# Designing a minibinder for an archaeal THUMP domain protein

A phenylalanine sits on a loop of the target, in a neighbourhood rich in leucines and charged side chains. The target is a THUMP domain-containing protein from unclassified Candidatus Micrarchaeota, possibly just one domain of it. All structures and binding outcomes here are computed, and none is measured in the laboratory.

Target: MLDEENLGIKLDVSRGFYALADVSEEERRILGREGYVYHKSLGLQANGSCRFLVKTRSNETAEHALLCWMIAEIIRRKRRKPVLNPTCGVDVFAKIKGKRVGFEVETGNMLLHAGPKGPEKLKEKFLGRLTDCDRLIVVVTNRLLVRKYEKLLGFKVFTRTEIEKVVRDLFA

Starting binder: GMTPEQRAIARTIENLSEEASALGRELQRRPERAWADDAYGSDRSPREREEDARMTPRVAARLRFVLRELRRAERRAQ

Backbone model:
């Protein structure tokens, strides 16, 4: 018997995130048992903080997970299939107009907190992704780190408020 | 300090890292240019665009090789 049927509630526990305002108290409890955590963050529009429930893995921050799920949702709205954590190792992957497009979400942890070799390991990781993808889109959750990431990588990186336009432009 | 061998390995790592960065910039530049061309019109000839497309697999293969050699050199430095 599925949890949805058992409680008489239809809830997609695999979606990955919900705005807190969009779910009932009972749905919040079900999602909590399914590994969703409360997380306050910015939405894709720069119009203030929103409250979310976000499905995370045991070694993943809620901020990282939220942005990955949001990118996946944008791709689905464009009628393409996002793949989270594909074999090539990017955070989100999709084929768009016949091109392999990879998305990497960066919270700053490796850049700031992984010791003196962290930045170089990060650079090697992302350059390696370019051999597995036709385009790599790097998204930082902290806009204050954009210039540091661009200096390290040698190409443009984006913030969450730019993601909808970036994905839209891939279809132009 | 480092031995002569350790210094040579460090120079190899630095050179490979710089080459990998340059190749990565080149690989990312081409799709960025193509999308800009679609959005705003192109000042590049069709031959120039075709040359970029033809060279992209060669640049990617070189990057894969350079990254493999970089990781090998890094293991030797440990």

The 78-residue binder has two helices and begins without a reliable placement on the target. Each mutant is built from the best design so far, the incumbent, and compared with it.

## 1. Leu67Tyr

Q: What does Leu67Tyr do in the binder's second helix?

A: Predicted affinity falls. Tyrosine brings an aromatic ring and a hydroxyl, but neither version docks convincingly, so no contact explains the loss. Leucine stays.

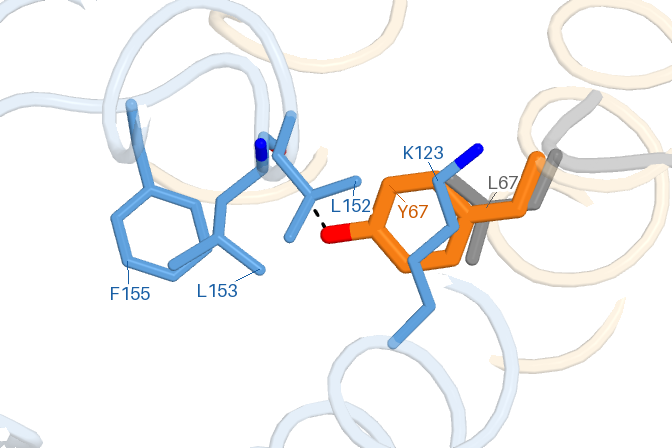
Leu67Tyr near target Lys123, Leu152, Leu153 and Phe155, with the old binder overlaid on the new pose (old side chain gray, new orange, target residues blue). Throughout, dashed lines are the polar contacts of just the one model drawn; the discussion ignores those that don't recur across predictions.

## 2. Glu18Arg

Q: How does Glu18Arg, a charge reversal in the first helix, fare?

A: Predicted affinity hardly moves. The binder's placement is uncertain with either charge, and the substitution is dropped.

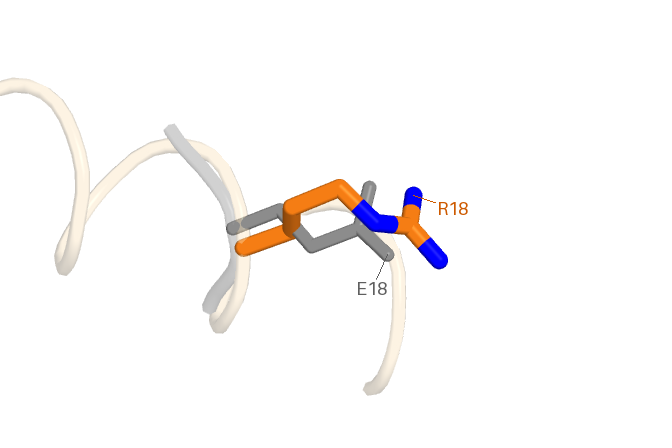
Glu18Arg, with no target residue close enough to draw.

## 3. Arg64Tyr

Q: What follows from Arg64Tyr in the second helix?

A: The mutant's predicted affinity falls. A flexible, positive side chain becomes a neutral ring, but without a dependable pose the cause is unclear. Arginine is kept.

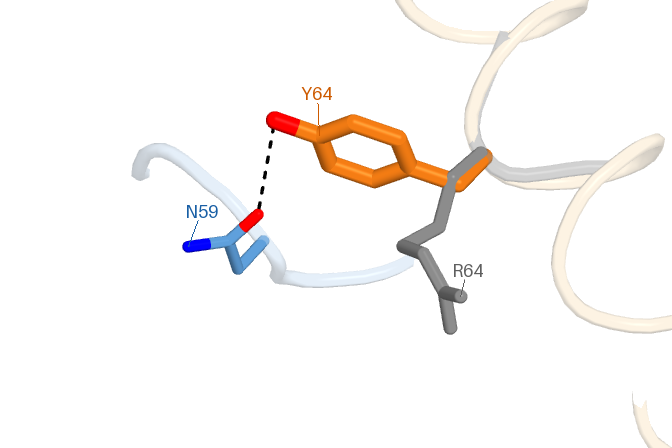
Arg64Tyr near target Asn59, with the old binder overlaid on the new pose.

## 4. Glu5Ala

Q: Does Glu5Ala, early in the first helix, matter?

A: Predicted affinity holds about level. Trimming this acid to a methyl group leaves the docking unresolved, and the incumbent stands.

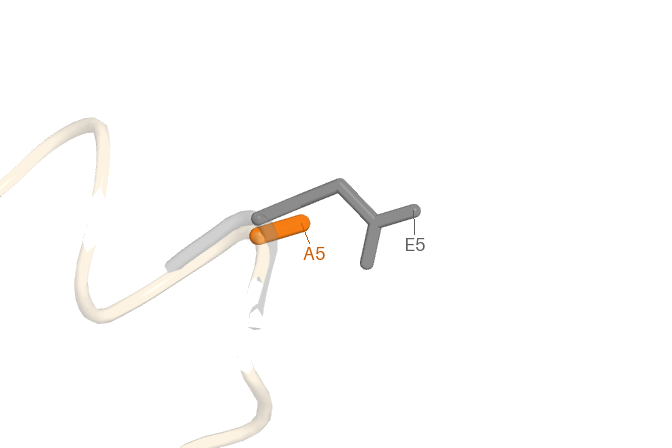
Glu5Ala, with no target residue in drawing range.

## 5. Ala60Gly and Glu74Gln

Q: What happens with Ala60Gly and Glu74Gln together in the second helix?

A: There is little change in predicted affinity. Glycine tends to loosen a helix and glutamine removes a negative charge. The binder still finds no clear placement, and neither substitution is retained.

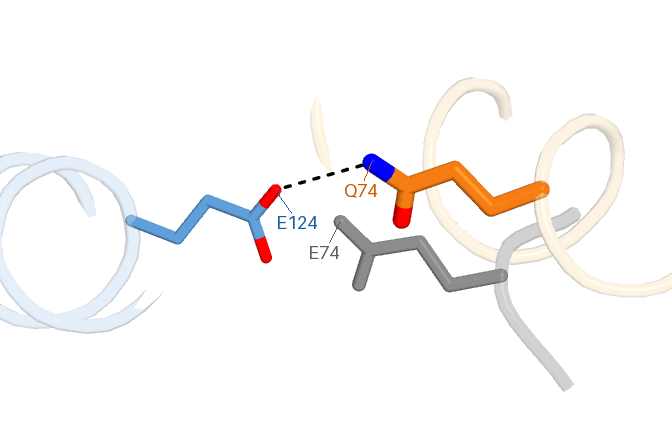
Glu74Gln with target Glu124.

## 6. Asp38Trp and Ala60His

Q: How do Asp38Trp in the first helix and Ala60His in the second fare?

A: Together they make predicted affinity fall. Both add bulky rings, but the pose remains uncertain and the loss cannot be assigned to either. Both are discarded.

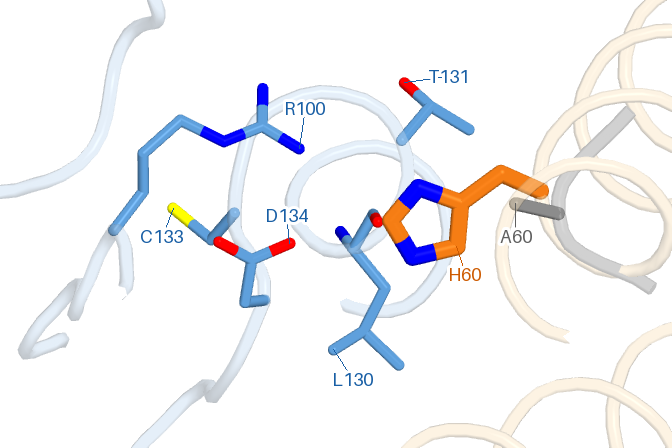
Ala60His with target Arg100, Leu130, Thr131, Cys133 and Asp134.

## 7. Leu63Arg

Q: What does Leu63Arg do in the second helix?

A: Predicted affinity falls. Putting a charge in place of a hydrophobic side chain might disturb helix packing, though no trustworthy contacts are available to support this. Leucine remains.

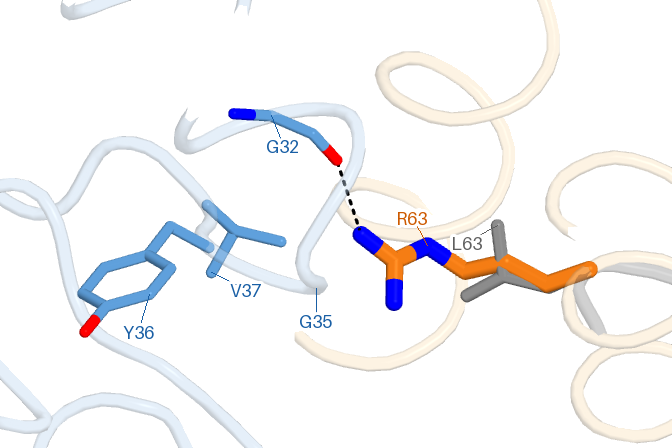
Leu63Arg near target Gly32, Gly35, Tyr36 and Val37, with the old binder overlaid on the new pose.

## 8. Arg25Asp

Q: What comes of Arg25Asp in the first helix?

A: A fall in predicted affinity. A long, positive side chain becomes short and negative, but uncertain docking leaves the result unexplained. The starting design is still the incumbent.

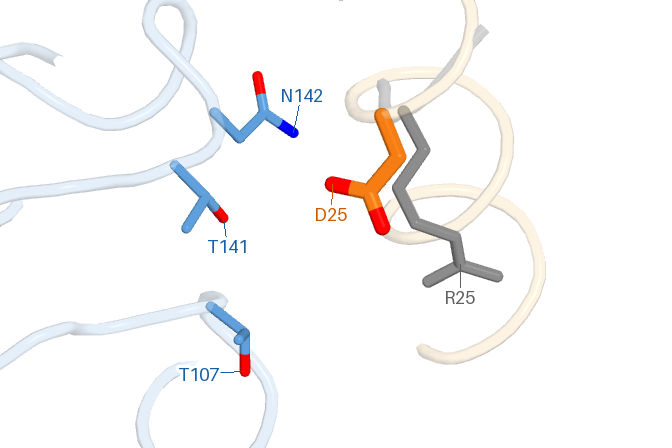
Arg25Asp near target Thr107, Thr141 and Asn142, with the old binder overlaid on the new pose.

## 9. Gln28Ile

Q: How does Gln28Ile in the first helix fare?

A: Predicted affinity rises. With glutamine the binder has no settled position; with isoleucine it docks, and the new side chain nestles against target Leu130 and Phe155. A branched hydrocarbon suits these nonpolar neighbours better than a polar amide, so covering them probably anchors the helix. This mutant becomes the incumbent.

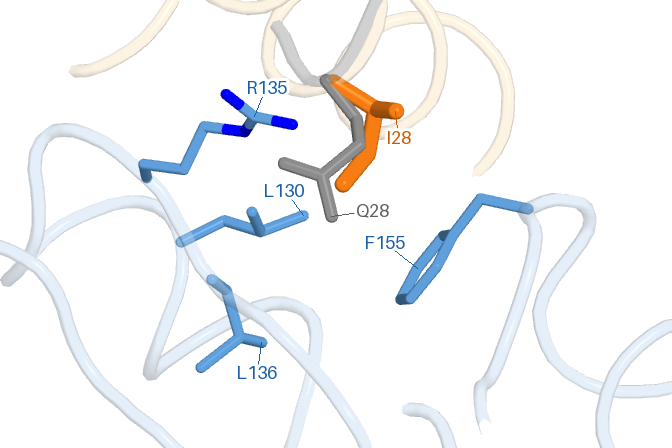
Gln28Ile with target Leu130, Arg135, Leu136 and Phe155.

## 10. Leu63Ile and Glu74Lys

Q: What do Leu63Ile and Glu74Lys do in the second helix?

A: Predicted affinity falls. In the incumbent, binder Leu63 rests against target Thr131, while binder Glu74 forms a salt bridge with target Lys121 and lies near the like-charged Glu124. The mutant loses its reliable pose.

Lysine could ease the repulsion from Glu124, but would forfeit the bridge and face another positive charge. Isoleucine branches closer to the backbone than leucine and may fit less well. Either could be responsible, and neither is kept.

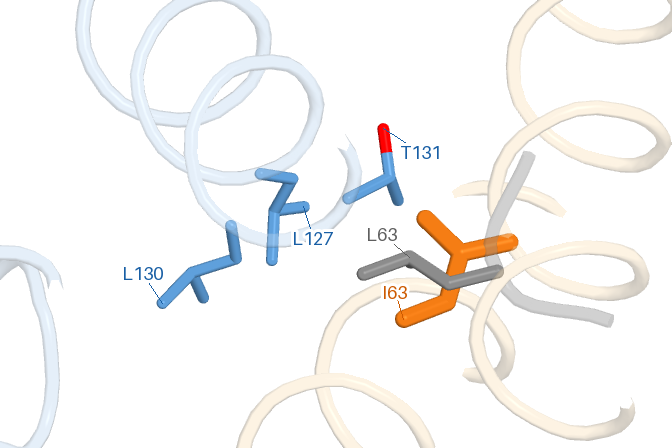
Leu63Ile with target Leu127, Leu130 and Thr131.

## 11. Pro31Gln

Q: What is the effect of Pro31Gln in the first helix?

A: Predicted affinity rises sharply. Proline only grazes target Asp134 and Arg135. Glutamine hydrogen-bonds to the backbone of target Cys133 and Asp134, and also lies against Asp134. Its amide can reach loop backbone groups that proline cannot bond with, and removing proline may also steady the helix.

Binder Trp35 loses its contact with target Lys97, a cost apparently outweighed. Gln31 joins Ile28 in the incumbent.

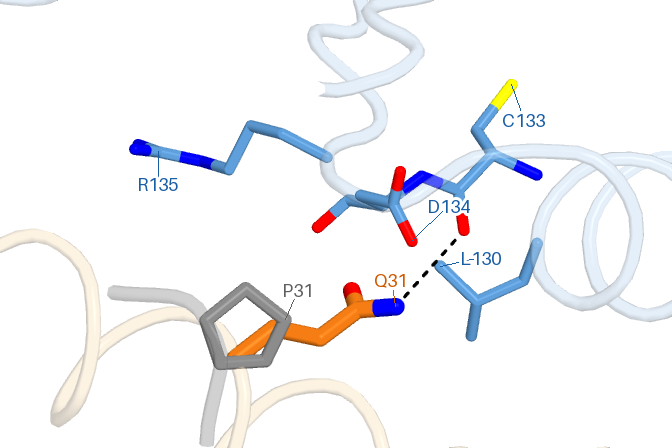
Pro31Gln with target Leu130, Cys133, Asp134 and Arg135.

## 12. Leu67Phe

Q: How does Leu67Phe in the second helix fare?

A: Predicted affinity falls steeply. Binder Leu67 sits against target Leu127, whereas the phenylalanine mutant no longer docks reliably. Tyrosine also lost ground here, suggesting that a large, rigid ring fits this position poorly even when it is hydrophobic. Leucine stays.

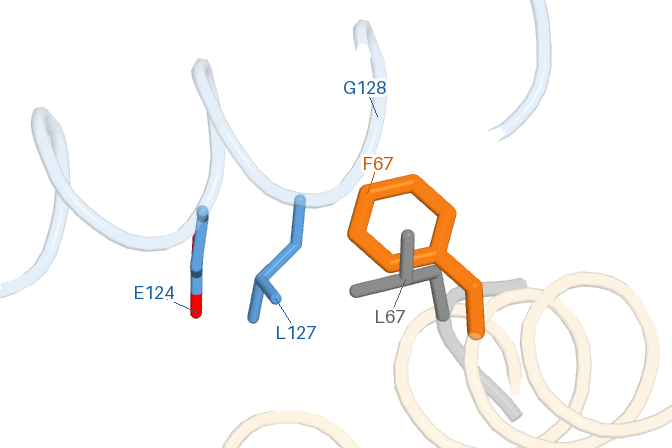
Leu67Phe with target Glu124, Leu127 and Gly128.

## 13. Ala20Glu and Leu27Phe

Q: What follows from Ala20Glu and Leu27Phe in the first helix?

A: The pair brings a large fall in predicted affinity. Binder Ala20 just brushes target Leu127, and binder Leu27 presses against target Leu130; after the substitutions, the pose becomes uncertain. Glutamate may put a charge beside a nonpolar surface, and phenylalanine may crowd a snug contact. Their effects cannot be separated, and both are dropped.

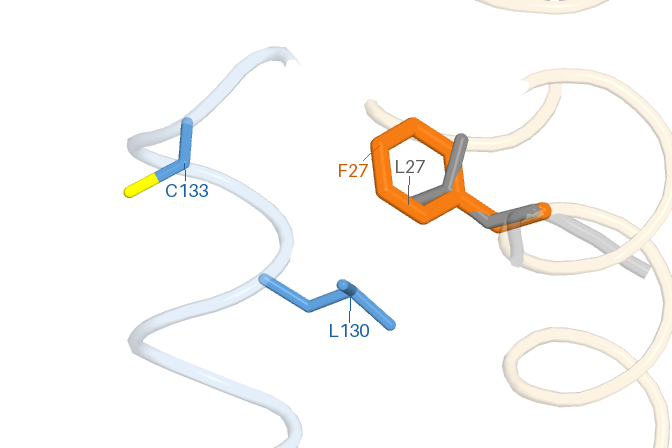
Leu27Phe near target Leu130 and Cys133, with the mutant overlaid on the earlier design's pose.

## 14. Met2Leu

Q: Does Met2Leu, in the loop at the binder's N-terminus, matter?

A: Predicted affinity is essentially unchanged. Neither side chain keeps a consistent contact with the target, which probably explains the indifference. Methionine is retained.

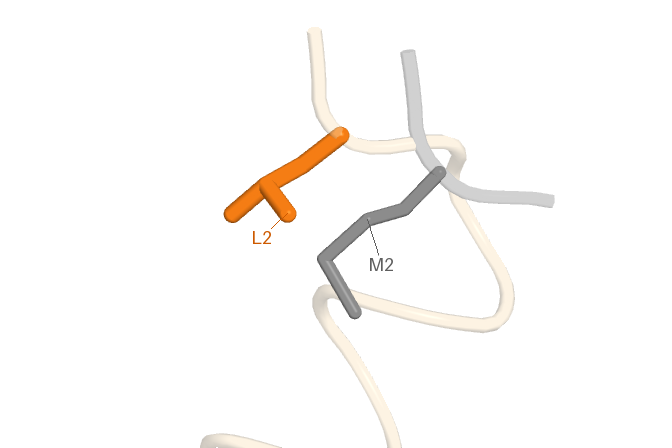
Met2Leu, with no target residue near enough to show.

## 15. Asp38Glu and Asp52Ala

Q: What do Asp38Glu in the first helix and Asp52Ala in the second do?

A: Predicted affinity rises. Binder Asp38 only skims target Lys97, whereas Glu38, longer by a methylene, forms a salt bridge with target Lys99. Position 52 makes no lasting target contact with either side chain. The bridge is a plausible cause, but alanine may also stabilize its helix, and neither substitution is tested alone. Both are kept.

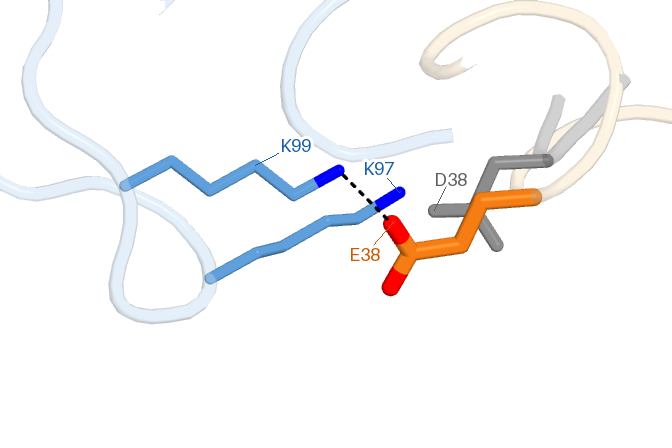
Asp38Glu with target Lys97 and Lys99.

## What this target wants from a binder

The best design carries Gln28Ile, Pro31Gln, Asp38Glu and Asp52Ala. It has a confidently modelled interface and far higher predicted affinity than the start.

Final binder: GMTPEQRAIARTIENLSEEASALGRELIRRQERAWADEAYGSDRSPREREEAARMTPRVAARLRFVLRELRRAERRAQ

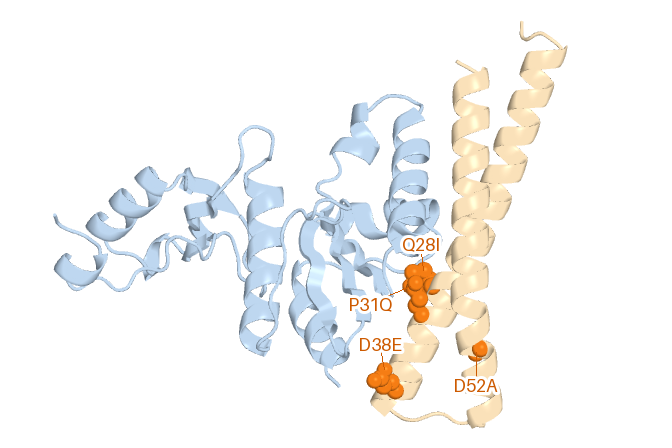
The final complex, with the target pale blue, the binder pale orange and side chains that differ from the start as orange spheres.

The predictions favor aliphatic side chains on the target's nonpolar patch: binder Ile28 against Leu130 and Phe155, binder Leu27 against Leu130, and binder Leu67 against Leu127. Beside the patch, they favor glutamine at binder position 31, which in the final model hydrogen-bonds to the target's Cys133 backbone. They also support, less directly, an acid at position 38 long enough to reach target Lys99.

Other contacts are modelled but less well tested. Binder Trp35 lies against target Ile96, Lys99, Val101, Arg135 and Leu170, and binder Ser21 hydrogen-bonds to target Lys123. Binder Leu63 and Arg64 meet target Thr131, with the arginine bonding to its backbone. Binder Glu74 pairs with target Lys121, despite the target's nearby Glu120 and Glu124.

The predictions argue against aromatic rings at binder position 67 and, on evidence from before the pose settled, against Arg25Asp, Leu63Arg and Arg64Tyr. Bulk or charge at positions 20 and 27, and a positive charge at 74, deserve caution, although those losses come only from paired substitutions.